User: The target is a C1q domain-containing protein from an unclassified Picosynechococcus, possibly just one domain of it, and the binder is a 63-residue minibinder.

Target: MLRGLIKPDGTIYSGSGFTSRKISTGLYEITFSTRFADHPAVIATQDFPNTVNSSGGDTRDNAVVVDISQRKCRIKCGGGSGSASDRYFSFLAIGLR

Starting binder: SSERRAINKMVQLLAVEFGLSKEEVRELRAFFVEFRRSNPGMSNQAMLQKVRAVFEKAERMKQ

This is the structural model for those sequences.
Amino acid sequence: MLRGLIKPDGTIYSGSGFTSRKISTGLYEITFSTRFADHPAVIATQDFPNTVNSSGGDTRDNAVVVDISQRKCRIKCGGGSGSASDRYFSFLAIGLR
Amino acid sequence: SSERRAINKMVQLLAVEFGLSKEEVRELRAFFVEFRRSNPGMSNQAMLQKVRAVFEKAERMKQ
């Protein structure tokens, strides 16, 4: 089980057991330091700790898990228009070791 | 605080249900703190059910 909080620039705010990078606007890759034995289950949510006003928090803002493997996953963040946008997000990945 | 107690209760329920290790409990608690912060209007039950669904999905993938 891994969890993390990722900054809009793709760097890690908190969490361990993985590395993180921004691939393109709103698209992030989380690489697990230790491979899962099976395809993990992943949840992601946009996180607005002290940095986003009410206009950034509408229900259309979302973090979508767009790829999962034993070694990595990709998270795509978007704004209210559906356009890819850089955001803080948190994730939880659960699988067998 | 009452928020901390609620988070600890949710973590304990999942730890019992899914047999979580001490390290997994620590990581899960940290995630719930972050999840609450990013979703301040979400009820404790809704938070629990969303996270529980991730554990259930992981279990089904083993089948």

What is the site like?

Reply: It centres on strands bearing the target's Ala41, Ile43, Leu92 and Ile94, a hydrophobic patch bordered by Met1, Arg3, Thr45 and Ser90. The binder covers it with its second and third helices. All structures and binding effects here are computed estimates that only experiments could confirm.

User: What does Leu28→Phe/Phe31→Glu do to the binder?

Reply: Predicted affinity falls, and no reliable pose emerges. In the second helix, Leu28 only grazes the target's Met1 and Leu92, while Phe31 rests against its Arg3, Ile43, Ser90, Phe91 and Leu92. Burying a charge on that largely nonpolar surface is probably costly, though the bulkier residue at 28 may contribute. The starting binder remains the working design.

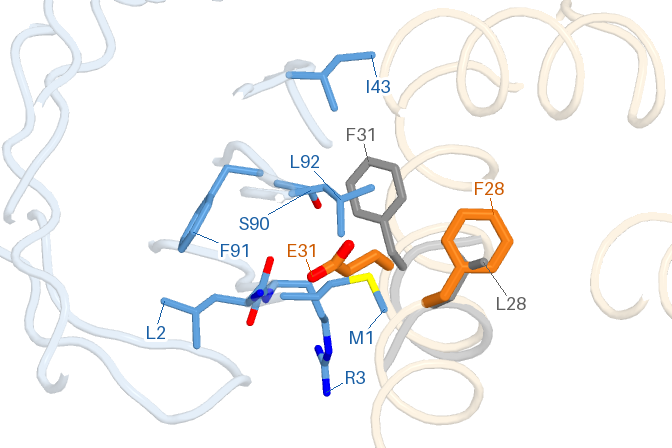
Phe31→Glu/Leu28→Phe overlaid on the earlier pose near the target's Met1, Arg3, Ile43 and Leu92, with old side chains gray, new ones orange and target residues blue. These views use one predicted model apiece and draw its polar contacts as dashes; the text follows the consensus of the predictions, so the two can differ.

User: How about Ser38→Val/Met61→Gln?

Reply: This is expected to be a weaker binder, with an uncertain placement, so neither swap stays. Ser38, in the second helix, brushes the target's Thr45, Gln46 and Asp47, and Met61, in the third, lies against its His39. Branched valine may crowd the first spot, or polar glutamine may suit the second less well.

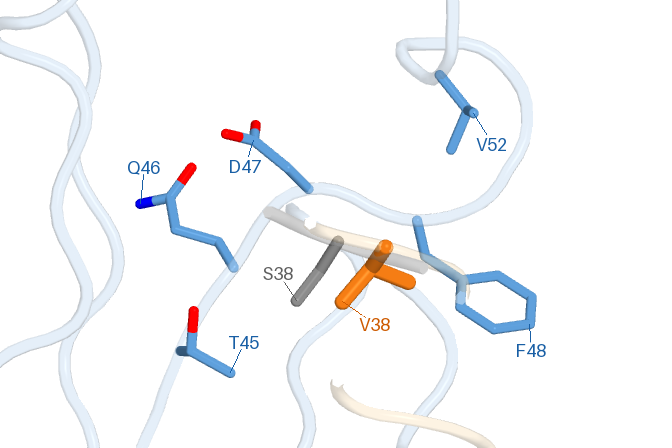
Ser38→Val beside the target's Thr45, Gln46 and Asp47.

User: And Ala30→Asp/Phe35→Tyr?

Reply: Predicted binding is essentially unchanged. Asp30 keeps alanine's contact with the target's Arg3 and adds a salt bridge. Tyr35 touches the target's Ile43 as well as Thr45, which phenylalanine already reaches, and the binder's Glu34 gains a hydrogen bond to the target's Ser90. These additions bring no clear benefit, and the working design stands.

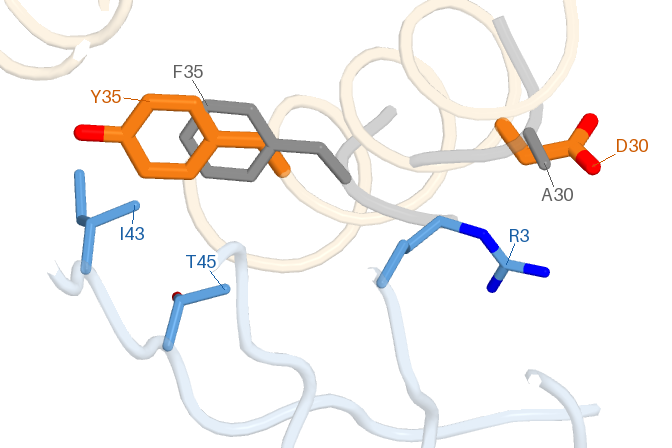
Phe35→Tyr/Ala30→Asp with the target's Arg3, Ile43 and Thr45.

User: What happens with Glu27→Asp/Ala30→Leu?

Reply: Predicted affinity rises, and this becomes the working design. Both second-helix positions still touch the target's Arg3, although the shorter Asp27 loses the salt bridge and the binder's Phe31 also loses touch with that arginine. The binder's Glu34 now meets and hydrogen-bonds to the target's Ser90. Leucine may cover the arginine's aliphatic stem better than alanine, but the contacts do not settle which swap helps.

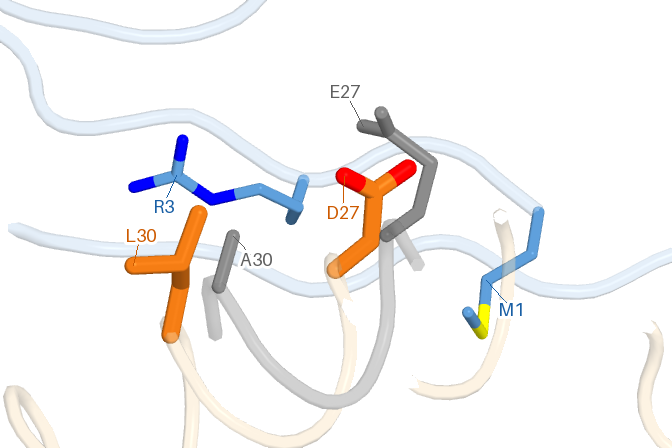
Glu27→Asp/Ala30→Leu near the target's Met1 and Arg3.

User: Where does Phe31→Arg/Val54→Ala lead?

Reply: The design is far less likely to bind, by the model, and has no dependable pose. Val54, in the third helix, covers the target's Ala41, Ile43 and Ile94, adjoining the patch under Phe31. Shrinking one side chain and charging the other probably strips away much of the hydrophobic core of the interface. Both swaps are dropped.

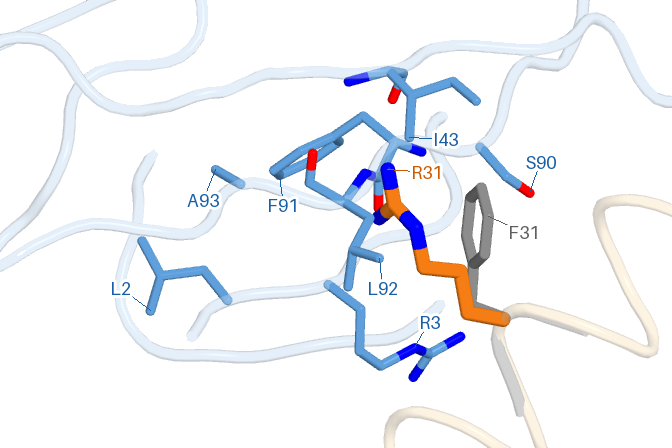
Phe31→Arg overlaid on the earlier pose by the target's Arg3, Ile43, Phe91 and Leu92.

User: What about Leu30→Met/Phe31→Trp?

Reply: Predicted binding is sharply reduced, so the working design holds. Leu30 lies along the target's Arg3, and Phe31 sits on its Ile43, Ser90, Phe91 and Leu92. Tryptophan is still aromatic but may be too large there. Without a trustworthy pose, and with methionine arriving too, that remains an inference.

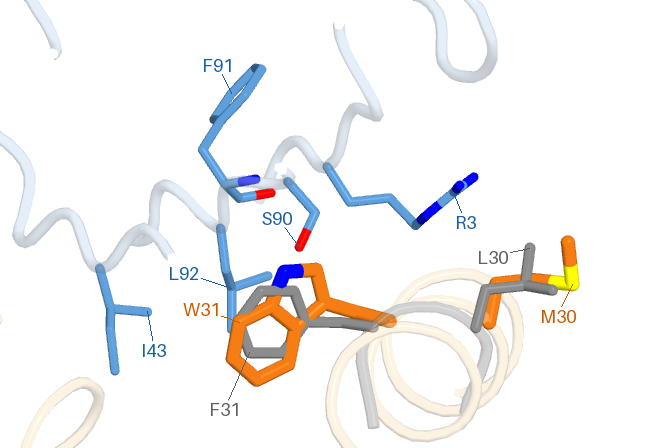
Phe31→Trp/Leu30→Met against the target's Arg3, Ile43, Ser90 and Leu92.

User: How does Glu34→Leu/Phe35→His fare?

Reply: It is expected to be a much weaker binder, and is set aside. Glu34 forms a salt bridge with the target's Arg3, touches its Leu5 and hydrogen-bonds to its Ser90, while Phe35 covers its Thr45. The model cannot place the variant reliably. Leucine might fit poorly at 34, or histidine might be too polar at 35.

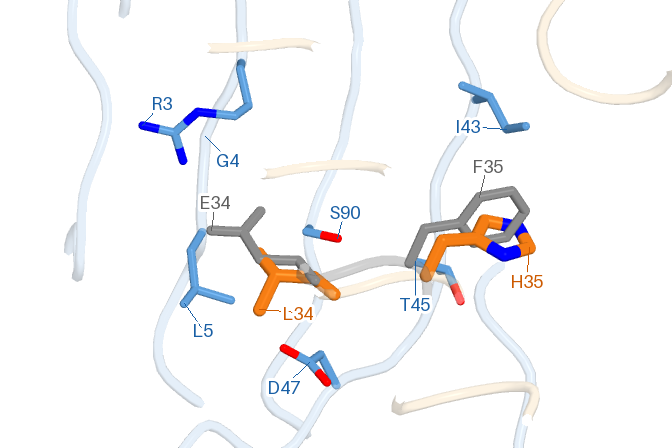
Glu34→Leu/Phe35→His near the target's Arg3, Leu5, Thr45 and Ser90.

User: And Phe31→Pro/Ser38→Ala?

Reply: Predicted affinity falls steeply, with no convincing pose, and neither swap is kept. Proline removes the ring from the target's hydrophobic patch and tends to kink a helix, making it the likelier cause. Alanine also gives up the hydroxyl of Ser38, which in the working design touches the target's Thr45 and hydrogen-bonds to its Gln46 backbone.

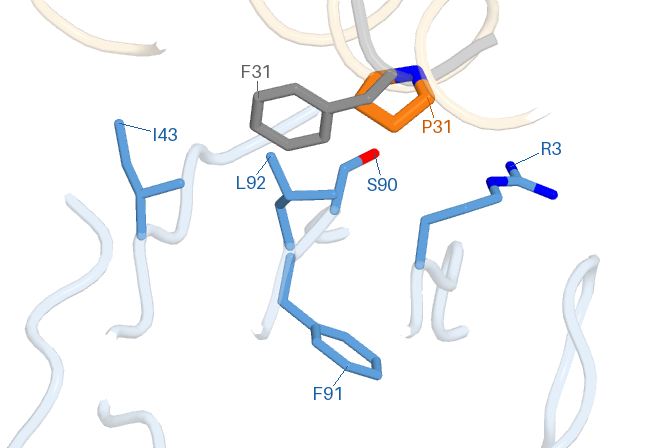
Phe31→Pro overlaid on the earlier pose beside the target's Ile43, Ser90, Phe91 and Leu92.

User: What comes of Phe31→Ile/Arg37→Lys?

Reply: By the model, binding becomes far less likely and the pose is unresolved. Isoleucine is hydrophobic but may not fill the space of phenylalanine's flat ring. Arg37, in the second helix, pairs with the target's Asp47 and leans on its Pro49, and lysine retains the charge with a different reach and shape. Either could matter, and the working design stays.

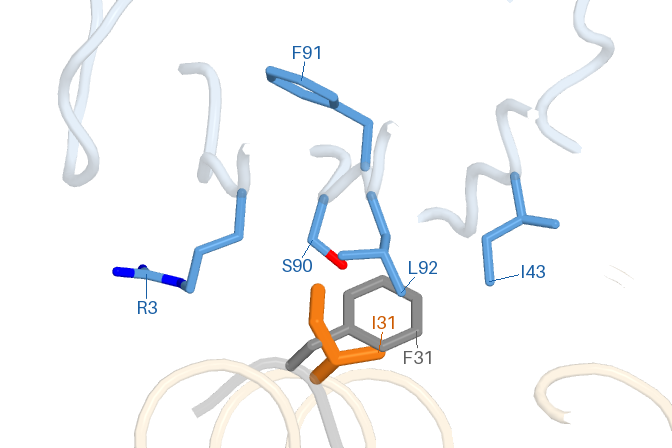
Phe31→Ile next to the target's Ile43, Ser90, Phe91 and Leu92.

User: What does Leu30→Asp/Phe55→Arg do?

Reply: Predicted binding is greatly reduced, with no settled pose, so both are discarded. Phe55, in the third helix, nestles against the target's Met1 and Ile94, nonpolar partners that offer little to a charge. Since Asp30 is tolerated in an earlier design, Arg55 is the stronger suspect, though losing leucine beside the target's Arg3 may add to it.

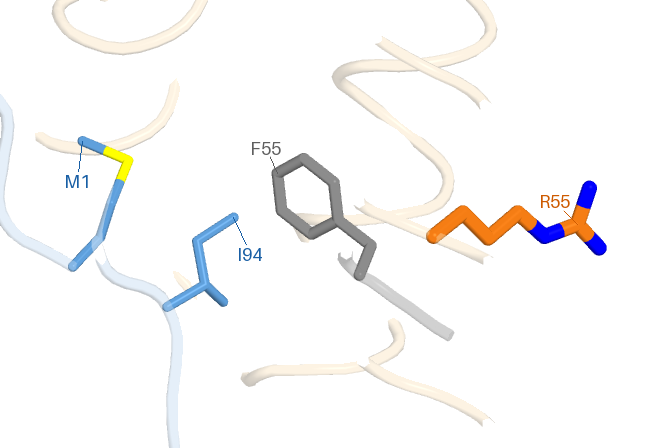
Phe55→Arg by the target's Met1 and Ile94.

User: How about Leu30→Lys/Phe35→Arg?

Reply: Predicted affinity falls, and the working design is retained. Lysine brings a positive charge beside the target's Arg3, and arginine puts another where a ring covers its Thr45. Repulsion and poorer nonpolar contact are plausible causes, but the pose is too uncertain to confirm either.

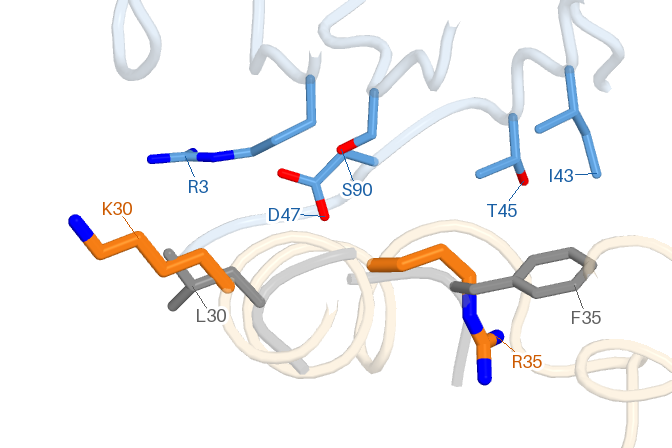
Phe35→Arg/Leu30→Lys near the target's Arg3, Ile43 and Thr45.

User: And Phe55→Leu/Lys62→Met?

Reply: A much weaker binder is expected, again without a reliable pose, and it goes no further. Leucine may be too small to span the target's Met1 and Ile94 as Phe55 does. Lys62, in the binder's tail, touches the target's Leu96, so its replacement could share the blame.

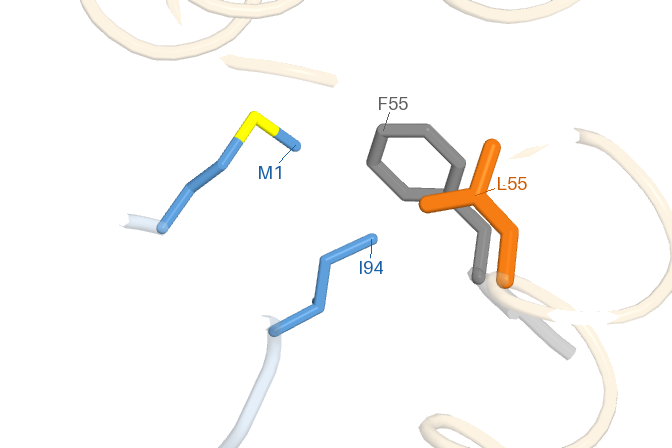
Phe55→Leu beside the target's Met1 and Ile94.

User: What happens with Glu34→Ala/Ser38→Gly?

Reply: Predicted affinity rises sharply, making this the working design. Ala34 gives up glutamate's salt bridge to the target's Arg3 and hydrogen bond to its Ser90, keeping only glancing contacts. Gly38 hydrogen-bonds to the target's Gln46 through its own backbone. Meanwhile the binder's Asp27 gains a salt bridge to Arg3, and its Phe31 reaches the target's Arg3 and Thr45. The smaller residues may together let the helix settle closer, which would make Glu34's polar bonds dispensable.

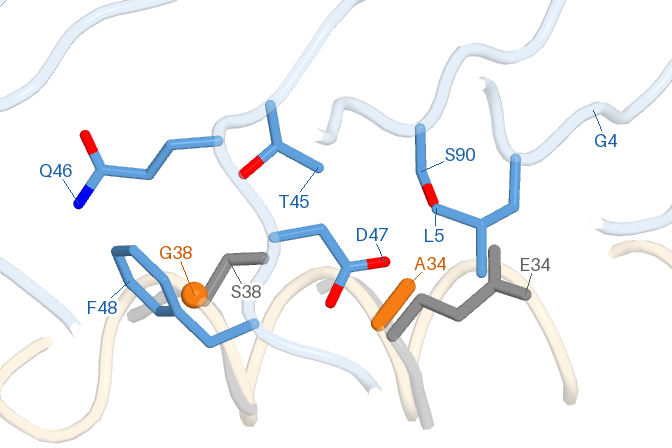
Glu34→Ala/Ser38→Gly near the target's Leu5, Thr45, Gln46 and Ser90.

User: Where does Gly38→Arg/Lys57→Met lead?

Reply: Predicted binding is strongly reduced, and the swaps are dropped. Arg38 touches the target's Gln46 and Phe48 and hydrogen-bonds to the backbone of its Thr59 and Asp61. But glycine's backbone bond disappears, as do the binder's Phe35 contact with the target's Ile43 and its Asn39 hydrogen bond to the target's Thr45. Met57, in the third helix, meets the target's Ala41 just as lysine does, so bulk at 38 seems the likelier problem.

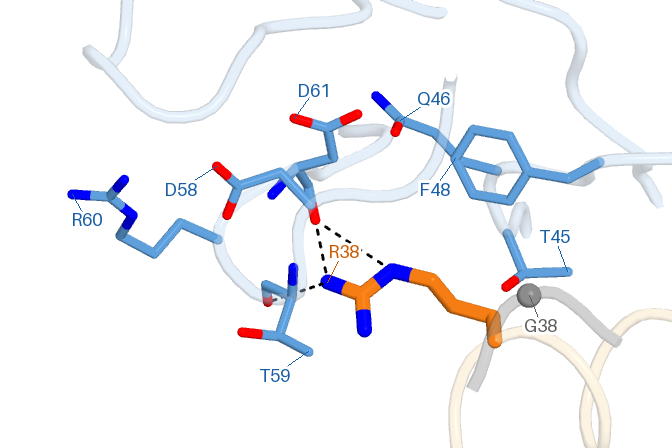
Gly38→Arg among the target's Gln46, Phe48, Thr59 and Asp61.

User: What about Phe35→Leu/Met61→Leu?

Reply: This is expected to be a stronger binder, and it takes over as the working design. Leu35 stays on the target's Thr45 but lets go of its Ile43, which the binder's Lys50 now touches. Leu61 keeps methionine's contact with the target's His39. Leucine is nonpolar and favors helices, which may suit both spots, but the contacts alone do not explain the gain.

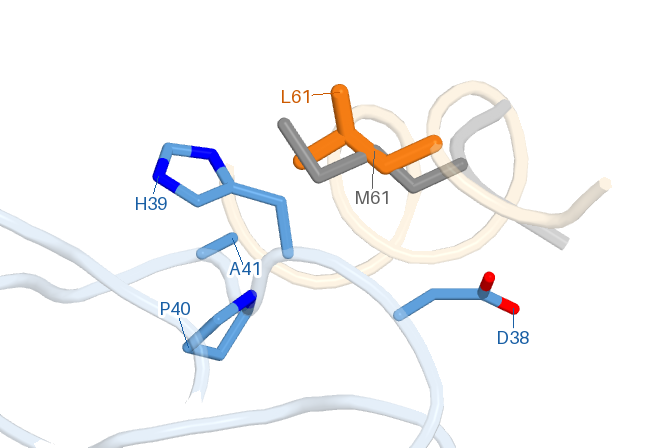
Met61→Leu by the target's Asp38, His39 and Pro40.

User: And Lys9→Arg/Lys50→Gln?

Reply: Predicted affinity holds about level, so the working design stays. Position 9, in the first helix, has no consistent target contact with either residue. In the third helix, Gln50 merely skims the target's Ile43, suggesting that lysine's closer contact there counts for little.

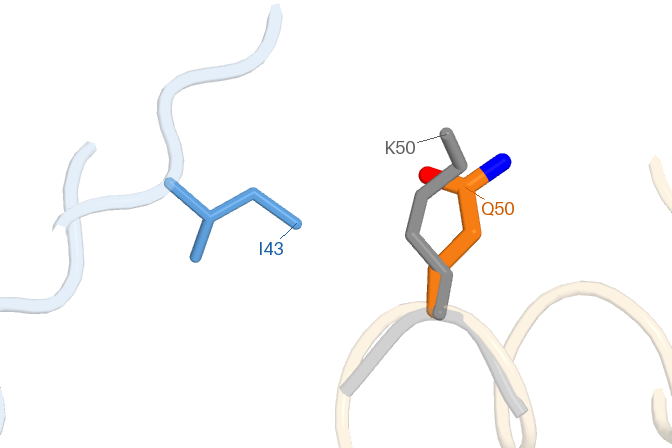
Lys50→Gln next to the target's Ile43.

User: Which design is best overall?

Reply: The one carrying Glu27→Asp/Ala30→Leu/Glu34→Ala/Phe35→Leu/Ser38→Gly/Met61→Leu. It is expected to be a much stronger binder than the start, and its interface is modelled with confidence.

Final binder: SSERRAINKMVQLLAVEFGLSKEEVRDLRLFFVALRRGNPGMSNQAMLQKVRAVFEKAERLKQ

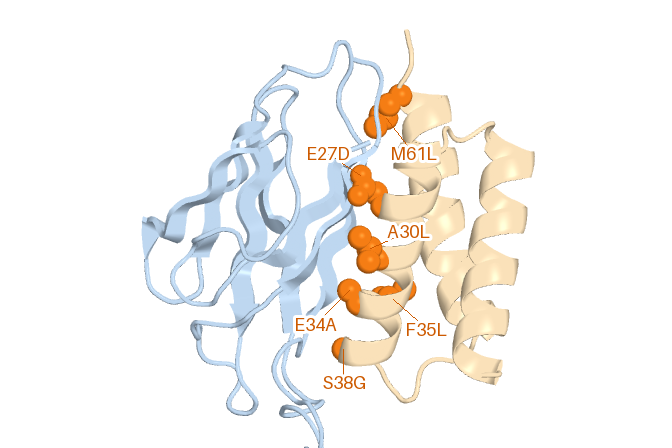
The whole final complex, with the target pale blue, the binder pale orange and side chains that differ from the start as orange spheres.

User: So what does this target want from a binder?

Reply: The predictions favor a hydrophobic core of binder Phe31 on the target's Ile43, Phe91 and Leu92, Val54 on its Ala41, Ile43 and Ile94, and Phe55 on its Met1 and Ile94. Every design altering these has lower predicted affinity, although swaps always come in pairs, so individual roles are inferred.

Around that core, they favor an acid at binder position 27 and leucine at 30 beside the target's Arg3, leucine at 35 over its Thr45, and leucine at 61 by its His39. Small residues at 34 and 38, alanine and glycine together, give the largest predicted gain. The best design also keeps binder Arg37 paired with the target's Asp47 and binder Asn39 bonded to its Thr45.

The predictions argue against charge, proline or size changes in the core, bulk at 38, and histidine or arginine at 35. Close fit appears to matter more here than extra salt bridges or hydrogen bonds.